# An antibody Fv against a bacterial DUF1841 protein

The target was a bacterial protein of the DUF1841 family, possibly a single domain of it, and the binder was an antibody Fv.

Target sequence: MHYDPFEVPDPKSWLALDEQERLDLTRDYHRRARIRVPNGAEELHALFHTVVETQIALGDATPAQRTAKRLMDEGLDRHEAIHAIGSVLAEHIHDLMTKPHPSGNRNPAYFAALENLTAESWRQSG

Starting design: VH: EVQLVESGGGLVQPGGSLRLSCAASGFFLSLYFMHWVRQAPGKGLEWVGWIFALYSKTDYADSVKGRFTISADTSKNTAYLQMNSLRAEDTAVYYCARDDDGLAYWGQGTLVTVSS VL: DIQMTQSPSSLSASVGDRVTITCRASQDIDDDLAWYQQKPGKAPKLLIYSADSLQSGVPSRFSGSGSGTDFTLTISSLQPEDFATYYCQQYYTRRLTFGQGTKVEIK

Predicted starting complex, target first:
């Protein structure tokens, strides 16, 4: 399977891969596209990108697919939309570590944050 | 599908060492708090410790702190429990479990017996 | 650490009975309480999370209630397959602690 984040991967084909195969596709793209991230966090960036693509492929099981579509309607390309959703996911994961009262992955706070995400808010944050 | 498989259990003498593995599939292990929980024969469940591999953070029950170390190899999607200075009271089935607002996913367990 | 105390330690009941198991935390844990079922030779199985939320695939005869320090697991109509040991567990902190367990025996 060839992966290009500007094109929607076939959900059935994407979901048939295991997690390492998906991560390898994302890493290969980031390497070819010479994507660089602060603090040498290229592996972490690829990890969140991969999780977001999987959430999108799962359709209505999360808000990720409709959020990506909305962000693109607001002017982001598909790759930027994935990174914007990935930034919300990364913040949620960070909160799991740093908050004294834990919350799980089924915590609706992540989904609510996706529903509030806009192209403007993402651009202004970073 | 989410799956966890423990391995590495066996018979060891008091004062000895043993390393357990927890191989994960269906998710990225580093994105979840992963716990070790043990159960002595005929007894209840006892939390041993956790790792959050993304941030290289761990915590341990007081009964094992200083003797046990939890680590992970994210390239293998596997967590480890290194047990040193083993005692008879460490004899138990050891489980790994994924924290998901409760421990929804458990491995099958691996038996550690500490005996002369 | 937060201590969890279950009651009773064991009970016997007939098929069809309503069974109630209680769990008390040594401090306020909000609703960060889980219930597990364990059958001999098997890993524990999550039944209830967040004190009253039913885990996917768990029969509706299981329910949980409570908040703060006092919690209850109820089996509304006991079935033969419910013969098992039940554990409560707090996750208000990540230093998890379990109740000592309640063994449910079918008469």
């Amino acid at each position: 399977m060839h992966y290009d984040p500007f094109e929607v991967p076939d959900p059935k084909s994407w979901l048939a891969l295991d997690e390492q195969e998906r991560l390898d596709l994302t890493r290969d793209y980031h390497r070819r596209a010479r994507i660089r991230v602060p603090n040498g966090a290229e592996e972490l960036h690829a990890l969140f990108h991969t999780v977001v693509e999987t959430q999108i492929a799962l359709g209505d099981a999360t808000p990720a697919q409709r959020t990506a579509k909305r962000l693109m309607d607001e002017g982001l390309d598909r790759h930027e939309a994935i990174h914007a959703i990935g930034s919300v996911l990364a913040e949620h994961i960070h909160d799991l570590m740093t908050k004294p009262h834990p919350s799980g992955n089924r915590n609706p706070a992540y989904f609510a944050a996706l529903e509030n995400l806009t192209a403007e808010s993402w651009r202004q944050s970073g | 599908e989410v799956q966890l498989v423990e391995s590495g259990g066996g018979l060891v003498q008091p004062g000895g060492s043993l390393r357990l593995s927890c191989a994960a599939s269906g998710f990225f292990l580093s994105l979840y708090f992963m716990h070790w929980v043990r159960q002595a024969p005929g007894k209840g469940l006892e939390w041993v410790g956790w790792i959050f591999a993304l941030y290289s953070k761990t915590d341990y029950a007081d009964s094992v702190k200083g003797r046990f170390t939890i680590s992970a190899d994210t390239s293998k999607n596997t967590a480890y429990l290194q047990m040193n200075s083993l005692r008879a009271e460490d004899t138990a089935v050891y489980y790994c479990a994924r924290d998901d607002d409760g421990l929804a996913y458990w491995g099958q367990g691996t038996l550690v017996t500490v005996s002369s | 650490d937060i201590q969890m105390t279950q009651s009773p330690s064991s009970l016997s009941a007939s098929v069809g009975d309503r069974v109630t198991i209680t769990c008390r935390a040594s401090q306020d844990i909000d609703d960060d309480l889980a219930w597990y079922q364990q059958k001999p030779g098997k890993a524990p199985k999550l039944l209830i999370y967040s004190a009253d939320s039913l885990q996917s695939g768990v029969p509706s005869r299981f329910s949980g209630s409570g908040s703060g320090t006092d919690f209850t697991l109820t089996i509304s109509s006991l079935q033969p397959e419910d013969f098992a040991t039940y554990y409560c567990q707090q996750y208000y902190t990540r230093r998890l602690t379990f109740g000592q367990g309640t063994k449910v025996e079918i008469k």

All structures and binding effects described here were computed from models of the complex, not measured. Numbering is sequential along each chain rather than by an antibody scheme; binder residues are marked VH or VL, and unmarked residues are the target's.

The starting design sat with its heavy chain across a largely hydrophobic helical surface. VH F28 lay against E19, L23, L47, T50 and V51, VH L31 against L47 and F48, and VH L54 against L44. VH F33, F52, Y55 and K57 gathered around M97, with VH Y55 also hydrogen-bonded to H94. CDR-H3 and the light chain met the target's more polar loop from H101 to R106.

## CDR-H3 and the helical face

Round 1 introduced VH D99->L, which was predicted to leave the binder better able to bind the target. Neither side chain at this CDR-H3 position held a steady target contact. Elsewhere, VH L31 traded F48 for I93, VH F52 lost I93, and VL R94 gained a hydrogen bond to the M97 backbone. The benefit may have been indirect, perhaps through the way CDR-H3 settled. This variant became the working design.

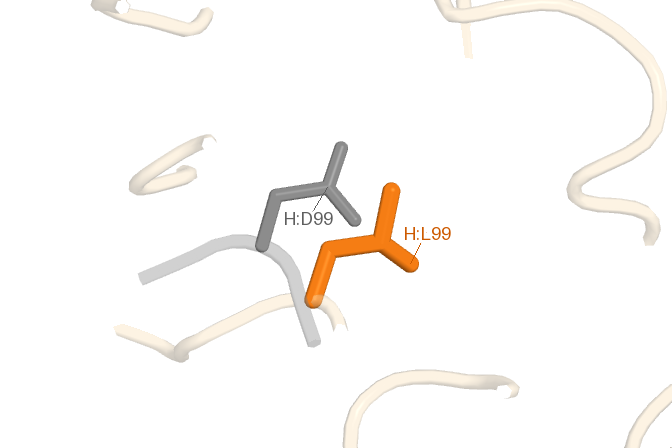
VH D99->L, with the old side chain gray and the new one orange; target residues, blue in these close-ups, are too distant to be drawn here. Each close-up shows one of several predicted models, with close polar atoms joined by dashes; the text goes by what most predictions agree on, which may be fewer bonds.

In round 2, VH F28->N + VH W50->F + VH K57->P pushed predicted binding sharply downward. The variant could not be placed reliably on the target. VH F28 had covered a broad patch around L23 and L47, which a small polar asparagine would fill poorly. VH K57 had leaned on M97 and VH W50 had grazed it, and proline could also have distorted CDR-H2, so the cause remained open.

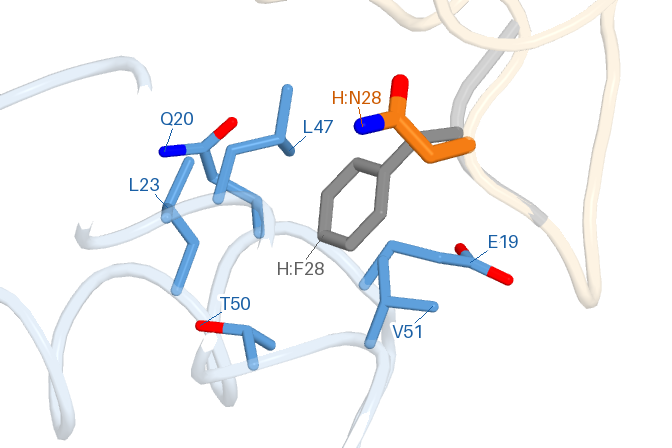
VH F28->N laid onto the earlier pose, with target E19, Q20, L23, L47, T50 and V51.

Round 3 tried VH L31->I + VH L54->F + VH L99->D, which seemed strongly unfavorable to modelled binding. No dependable pose emerged. The leucines at VH 31 and 54 had rested on L47 and I93, and on L44, respectively. Their replacements were still hydrophobic but differently shaped, and the aspartate undid round 1; these effects could not be separated.

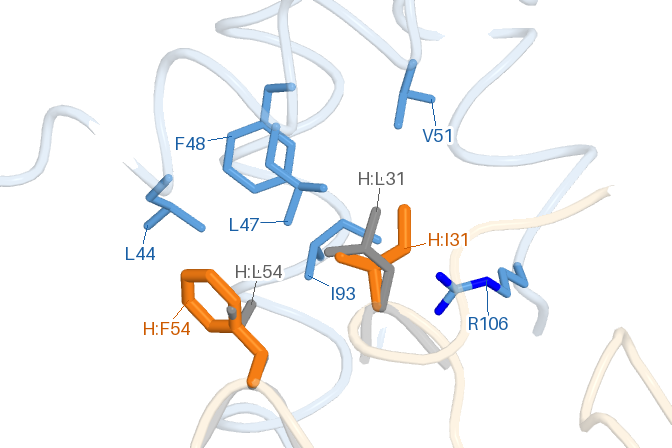
VH L31->I and VH L54->F laid onto the earlier pose, with target L44, L47, F48, V51, I93 and R106.

With VH L31->F alone in round 4, affinity was expected to decrease steeply. Yet the ring kept the leucine's contacts with L47 and I93 and added F48, V51 and L89, while VH F52 regained I93. The contacts did not explain the loss, and a wider footprint was evidently no guarantee of a better prediction. The working design kept its leucine.

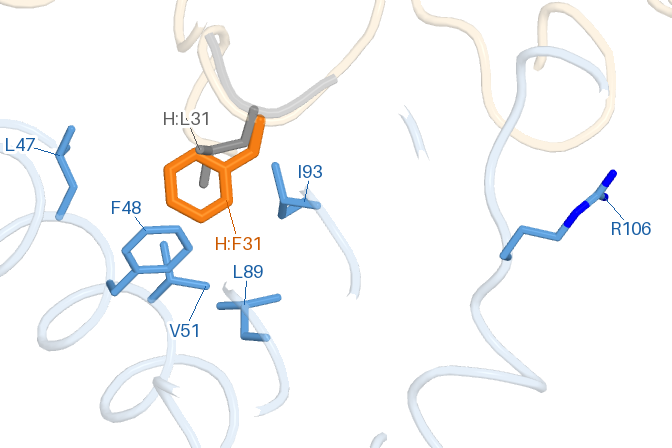
VH L31->F with target L47, F48, V51, L89, I93 and R106.

## The light-chain edge and the heavy-chain aromatics

Round 5 tested VL D32->W, and the predicted result was essentially no change in binding. In the working design this CDR-L1 aspartate had no steady partner, whereas tryptophan lay against S103 and R106. R106 also picked up salt bridges from VH D101 and VL D31 and a hydrogen bond from VL S50, while VH L31 lost I93. The rearrangement brought no net gain and was not kept.

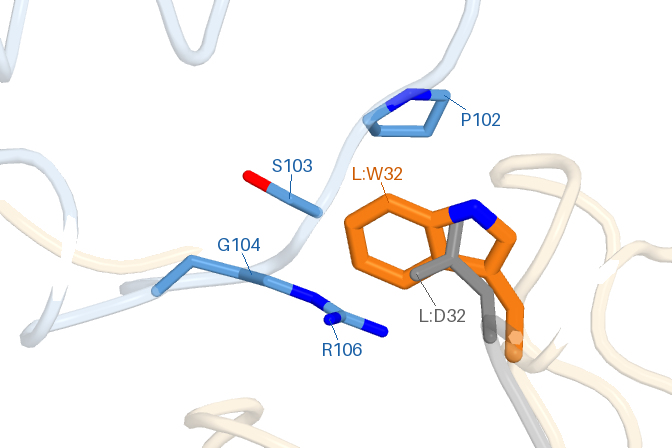
VL D32->W with target P102, S103, G104 and R106.

The round 6 variant, VH F28->I + VH L99->I + VL S50->T, was predicted to be far less able to bind. Its placement was uncertain. Of the replaced residues, only VH F28 had steadily touched the target. Isoleucine may have been too small to span its patch, although β-branching at the other sites could have disturbed their loops.

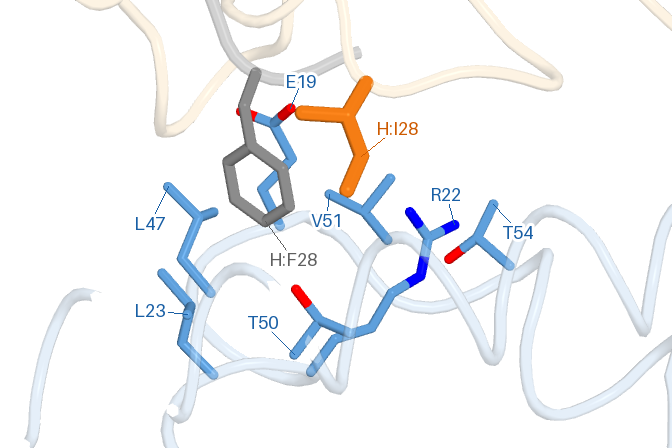
VH F28->I with target E19, R22, L23, L47, T50, V51 and T54.

In round 7, VH F27->K + VH L31->W + VH L54->F drove computed binding far down. The model found no convincing arrangement for the complex. VH F27 had bonded to E19 through its backbone, which lysine could in principle do too, but its ring may have supported CDR-H1. Bulky aromatics at both VH 31 and 54 may also have crowded the surface around L44, L47 and I93.

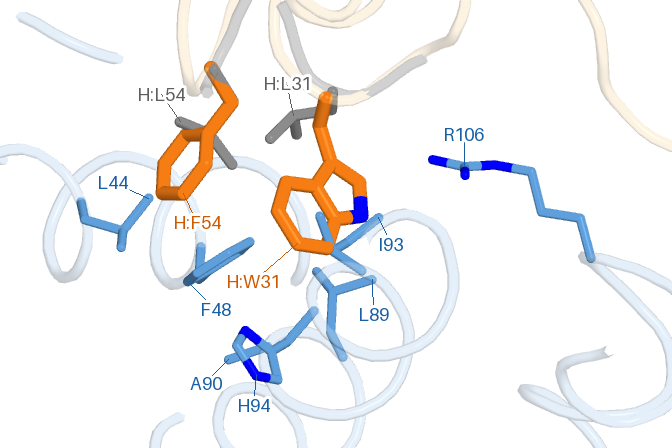
VH L31->W and VH L54->F laid onto the earlier pose, with target L44, F48, L89, A90, I93, H94 and R106.

Round 8, VH F33->L + VH F52->Y, appeared highly unfavorable to predicted binding. Again the pose was unresolved. Both phenylalanines had pressed on M97, and VH F33 on L96 as well. Methionine sits well against aromatic faces, so removing one ring or adding a hydroxyl to the other could have spoiled the fit.

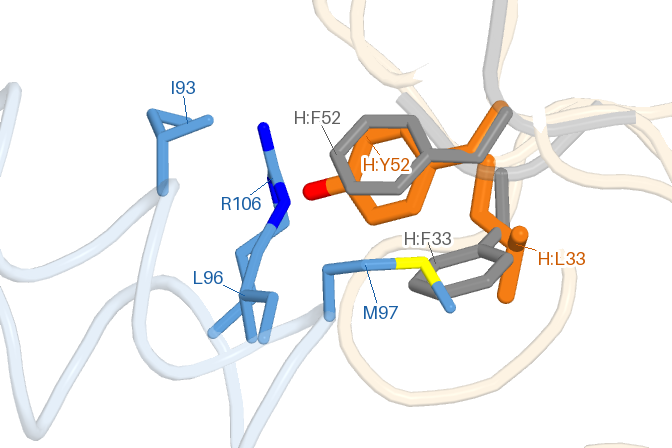
VH F52->Y and VH F33->L laid onto the earlier pose, with target I93, L96, M97 and R106.

## The target loop from H101 to R106

With VH L99->F + VH D101->N in round 9, predicted affinity decreased. Phenylalanine at VH 99, like leucine, found no steady partner. VH D101 had only brushed G104, N105 and R106, whereas asparagine settled against G104 and hydrogen-bonded to the N105 backbone; VH F52 also regained I93. Losing a negative charge near R106, or enlarging VH 99, may have outweighed these additions.

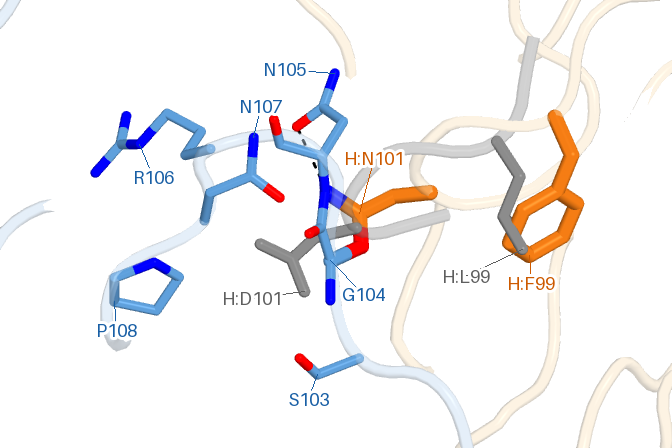
VH D101->N and VH L99->F with target S103, G104, N105, R106, N107 and P108.

Round 10 brought VH Y32->I + VL Y92->I, and the modelled result was a large loss of binding. No trustworthy pose remained. VL Y92 had both lain against H101 and hydrogen-bonded to it, a combination isoleucine cannot offer. VH Y32 had no steady contact in the working design but might have helped shape its loop.

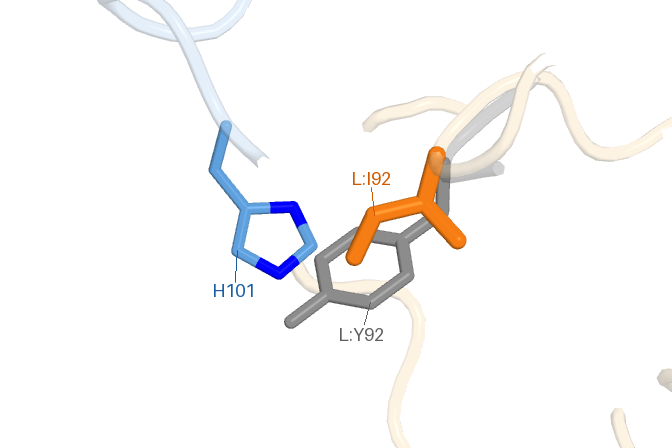
VL Y92->I laid onto the earlier pose, with target H101.

In round 11, VH Y55->L + VL Y91->R + VL Y92->I was predicted to leave the binder much less able to bind. The complex could not be modelled with confidence. The mutations removed the hydroxyls with which VH Y55 bonded to H94 and VL Y92 to H101. They also put a positive charge at VL 91, which had skimmed G104, close to the loop carrying R106. Any of these could have contributed.

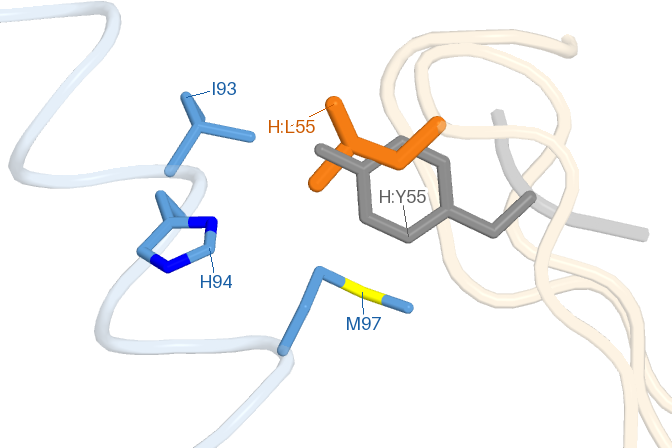
VH Y55->L with target I93, H94 and M97.

## The helix end around M97

In round 12, VL R94->E pushed predicted binding downward. The CDR-L3 arginine had rested on M97 and hydrogen-bonded to the backbone of L96, M97 and K99. Glutamate merely grazed P102, and VH L31 lost I93. The exposed carbonyls at a helix's C-terminal end welcome donors and positive charge, which probably explained why an acid fared poorly.

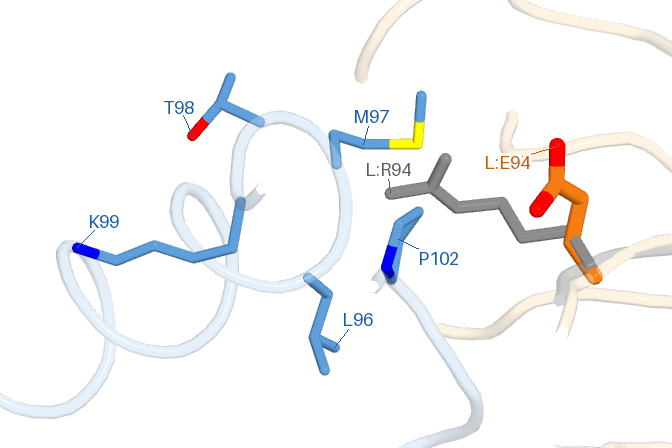
VL R94->E with target L96, M97, T98, K99 and P102.

Round 13, VH Y55->Q + VH L99->W, seemed very unfavorable to computed binding. The variant had no well-defined position on the target. Glutamine can form hydrogen bonds, but it lacks the ring that VH Y55 laid over M97 while reaching H94. Tryptophan at VH 99, where leucine had no steady contact, might equally have displaced CDR-H3.

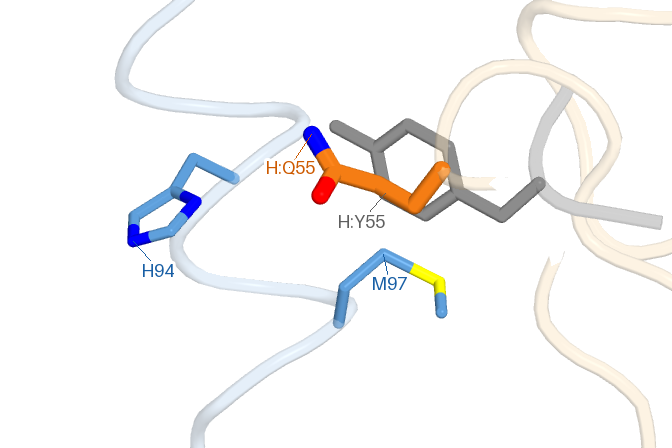
VH Y55->Q with target H94 and M97.

With VH S56->D + VL R94->K in round 14, affinity was expected to increase. Lysine kept the contact with M97 and the bond to the K99 backbone, though not the arginine's other hydrogen bonds. VH 56 had no steady contact before or after, and VH L31 swapped I93 for F48. Retaining the positive charge fitted the reading of round 12, but the contacts did not explain the gain or show which mutation supplied it. Both entered the working design.

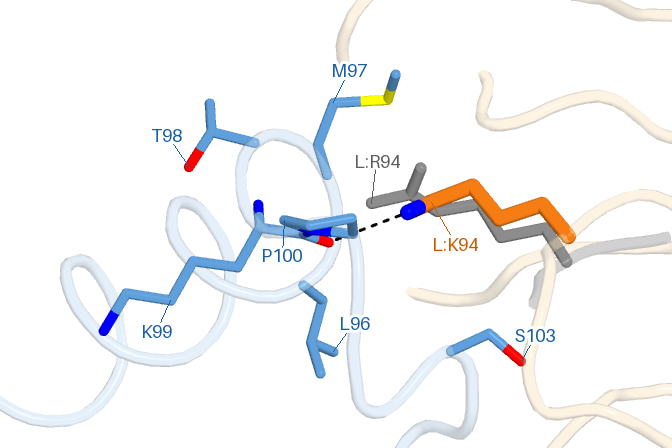
VL R94->K with target L96, M97, T98, K99, P100 and S103.

## The patch between L44, L47 and I93

Round 15 combined VH S30->I + VH L31->F + VH L54->I, and the predicted result was an improvement in binding. VH I30 sat against L47, which serine had scarcely reached. VH F31 extended the leucine's contacts with L47 and F48 to L44, V51 and I93. VH I54 kept L44 and added I93, and VH F52 gained L96.

The same phenylalanine had fared very badly in round 4, so its value apparently depended on context. The neighboring isoleucines may have let it seat differently, since it now touched L44 rather than L89, although the round 14 mutations were also present. The whole set was carried forward.

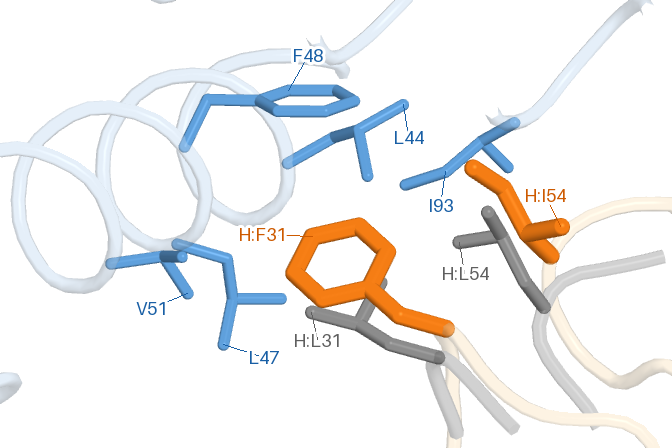
VH L31->F and VH L54->I with target L44, L47, F48, V51 and I93.

The round 16 variant, VH F31->K + VH L99->I + VH D100->E, was predicted to be far less able to bind. No reliable pose was obtained. Lysine would have brought a charge into the hydrophobic patch that VH F31 covered, a plausible cause. However, VH L99 by now lay against G104 and the VH D100 backbone bonded to that of N105, so the CDR-H3 mutations could also have mattered.

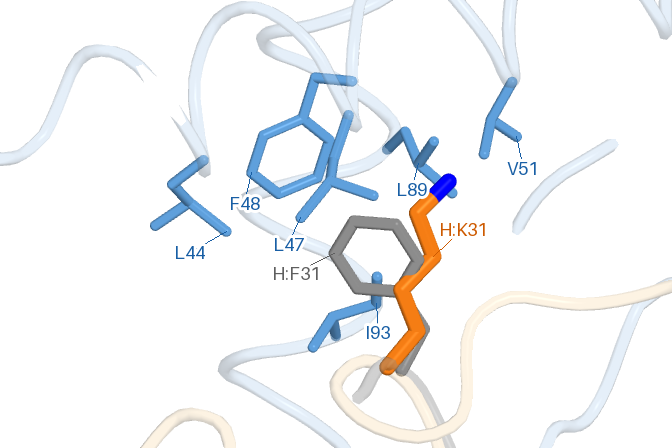
VH F31->K laid onto the earlier pose, with target L44, L47, F48, V51, L89 and I93.

## What the target wants from a binder

The best design was the one from round 15, carrying VH S30->I + VH L31->F + VH L54->I + VH S56->D + VH D99->L + VL R94->K. It was predicted to bind far better than the starting design, with a confidently modelled interface.

Final design: VH: EVQLVESGGGLVQPGGSLRLSCAASGFFLIFYFMHWVRQAPGKGLEWVGWIFAIYDKTDYADSVKGRFTISADTSKNTAYLQMNSLRAEDTAVYYCARLDDGLAYWGQGTLVTVSS VL: DIQMTQSPSSLSASVGDRVTITCRASQDIDDDLAWYQQKPGKAPKLLIYSADSLQSGVPSRFSGSGSGTDFTLTISSLQPEDFATYYCQQYYTKRLTFGQGTKVEIK

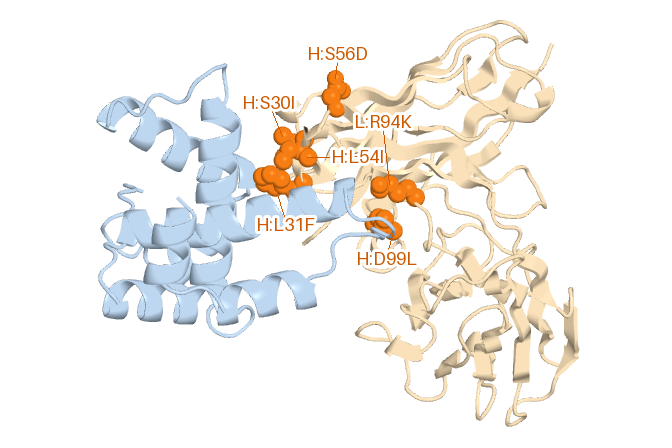
The whole final complex, with the target pale blue, the binder pale orange and the side chains that differ from the start as orange spheres.

On the helical face, the predictions favored fitted hydrophobic side chains: VH F28 over L23, L47, T50 and V51, and VH I30, F31 and I54 as a set over L44, L47, F48 and I93. Around M97 they favored keeping the aromatics VH F33, W50, F52 and Y55, the last also bonding to H94. These preferences came from combined mutations, so individual contributions remained uncertain.

At the polar edge, the predictions favored a positive donor at VL 94 for the target backbone near M97, and tyrosine at VL 92 for H101. The final model also had leucine at VH 99 against G104, and aspartates at VH 101 and VL 32 salt-bridged to R106, although VL 32 had tolerated tryptophan.

The predictions argued against an acid at VL 94, against enlarging VH 31 in isolation, and, less specifically, against combinations that removed contact aromatics or put polar side chains on the hydrophobic face. Added contacts alone were a poor guide to predicted binding on this target.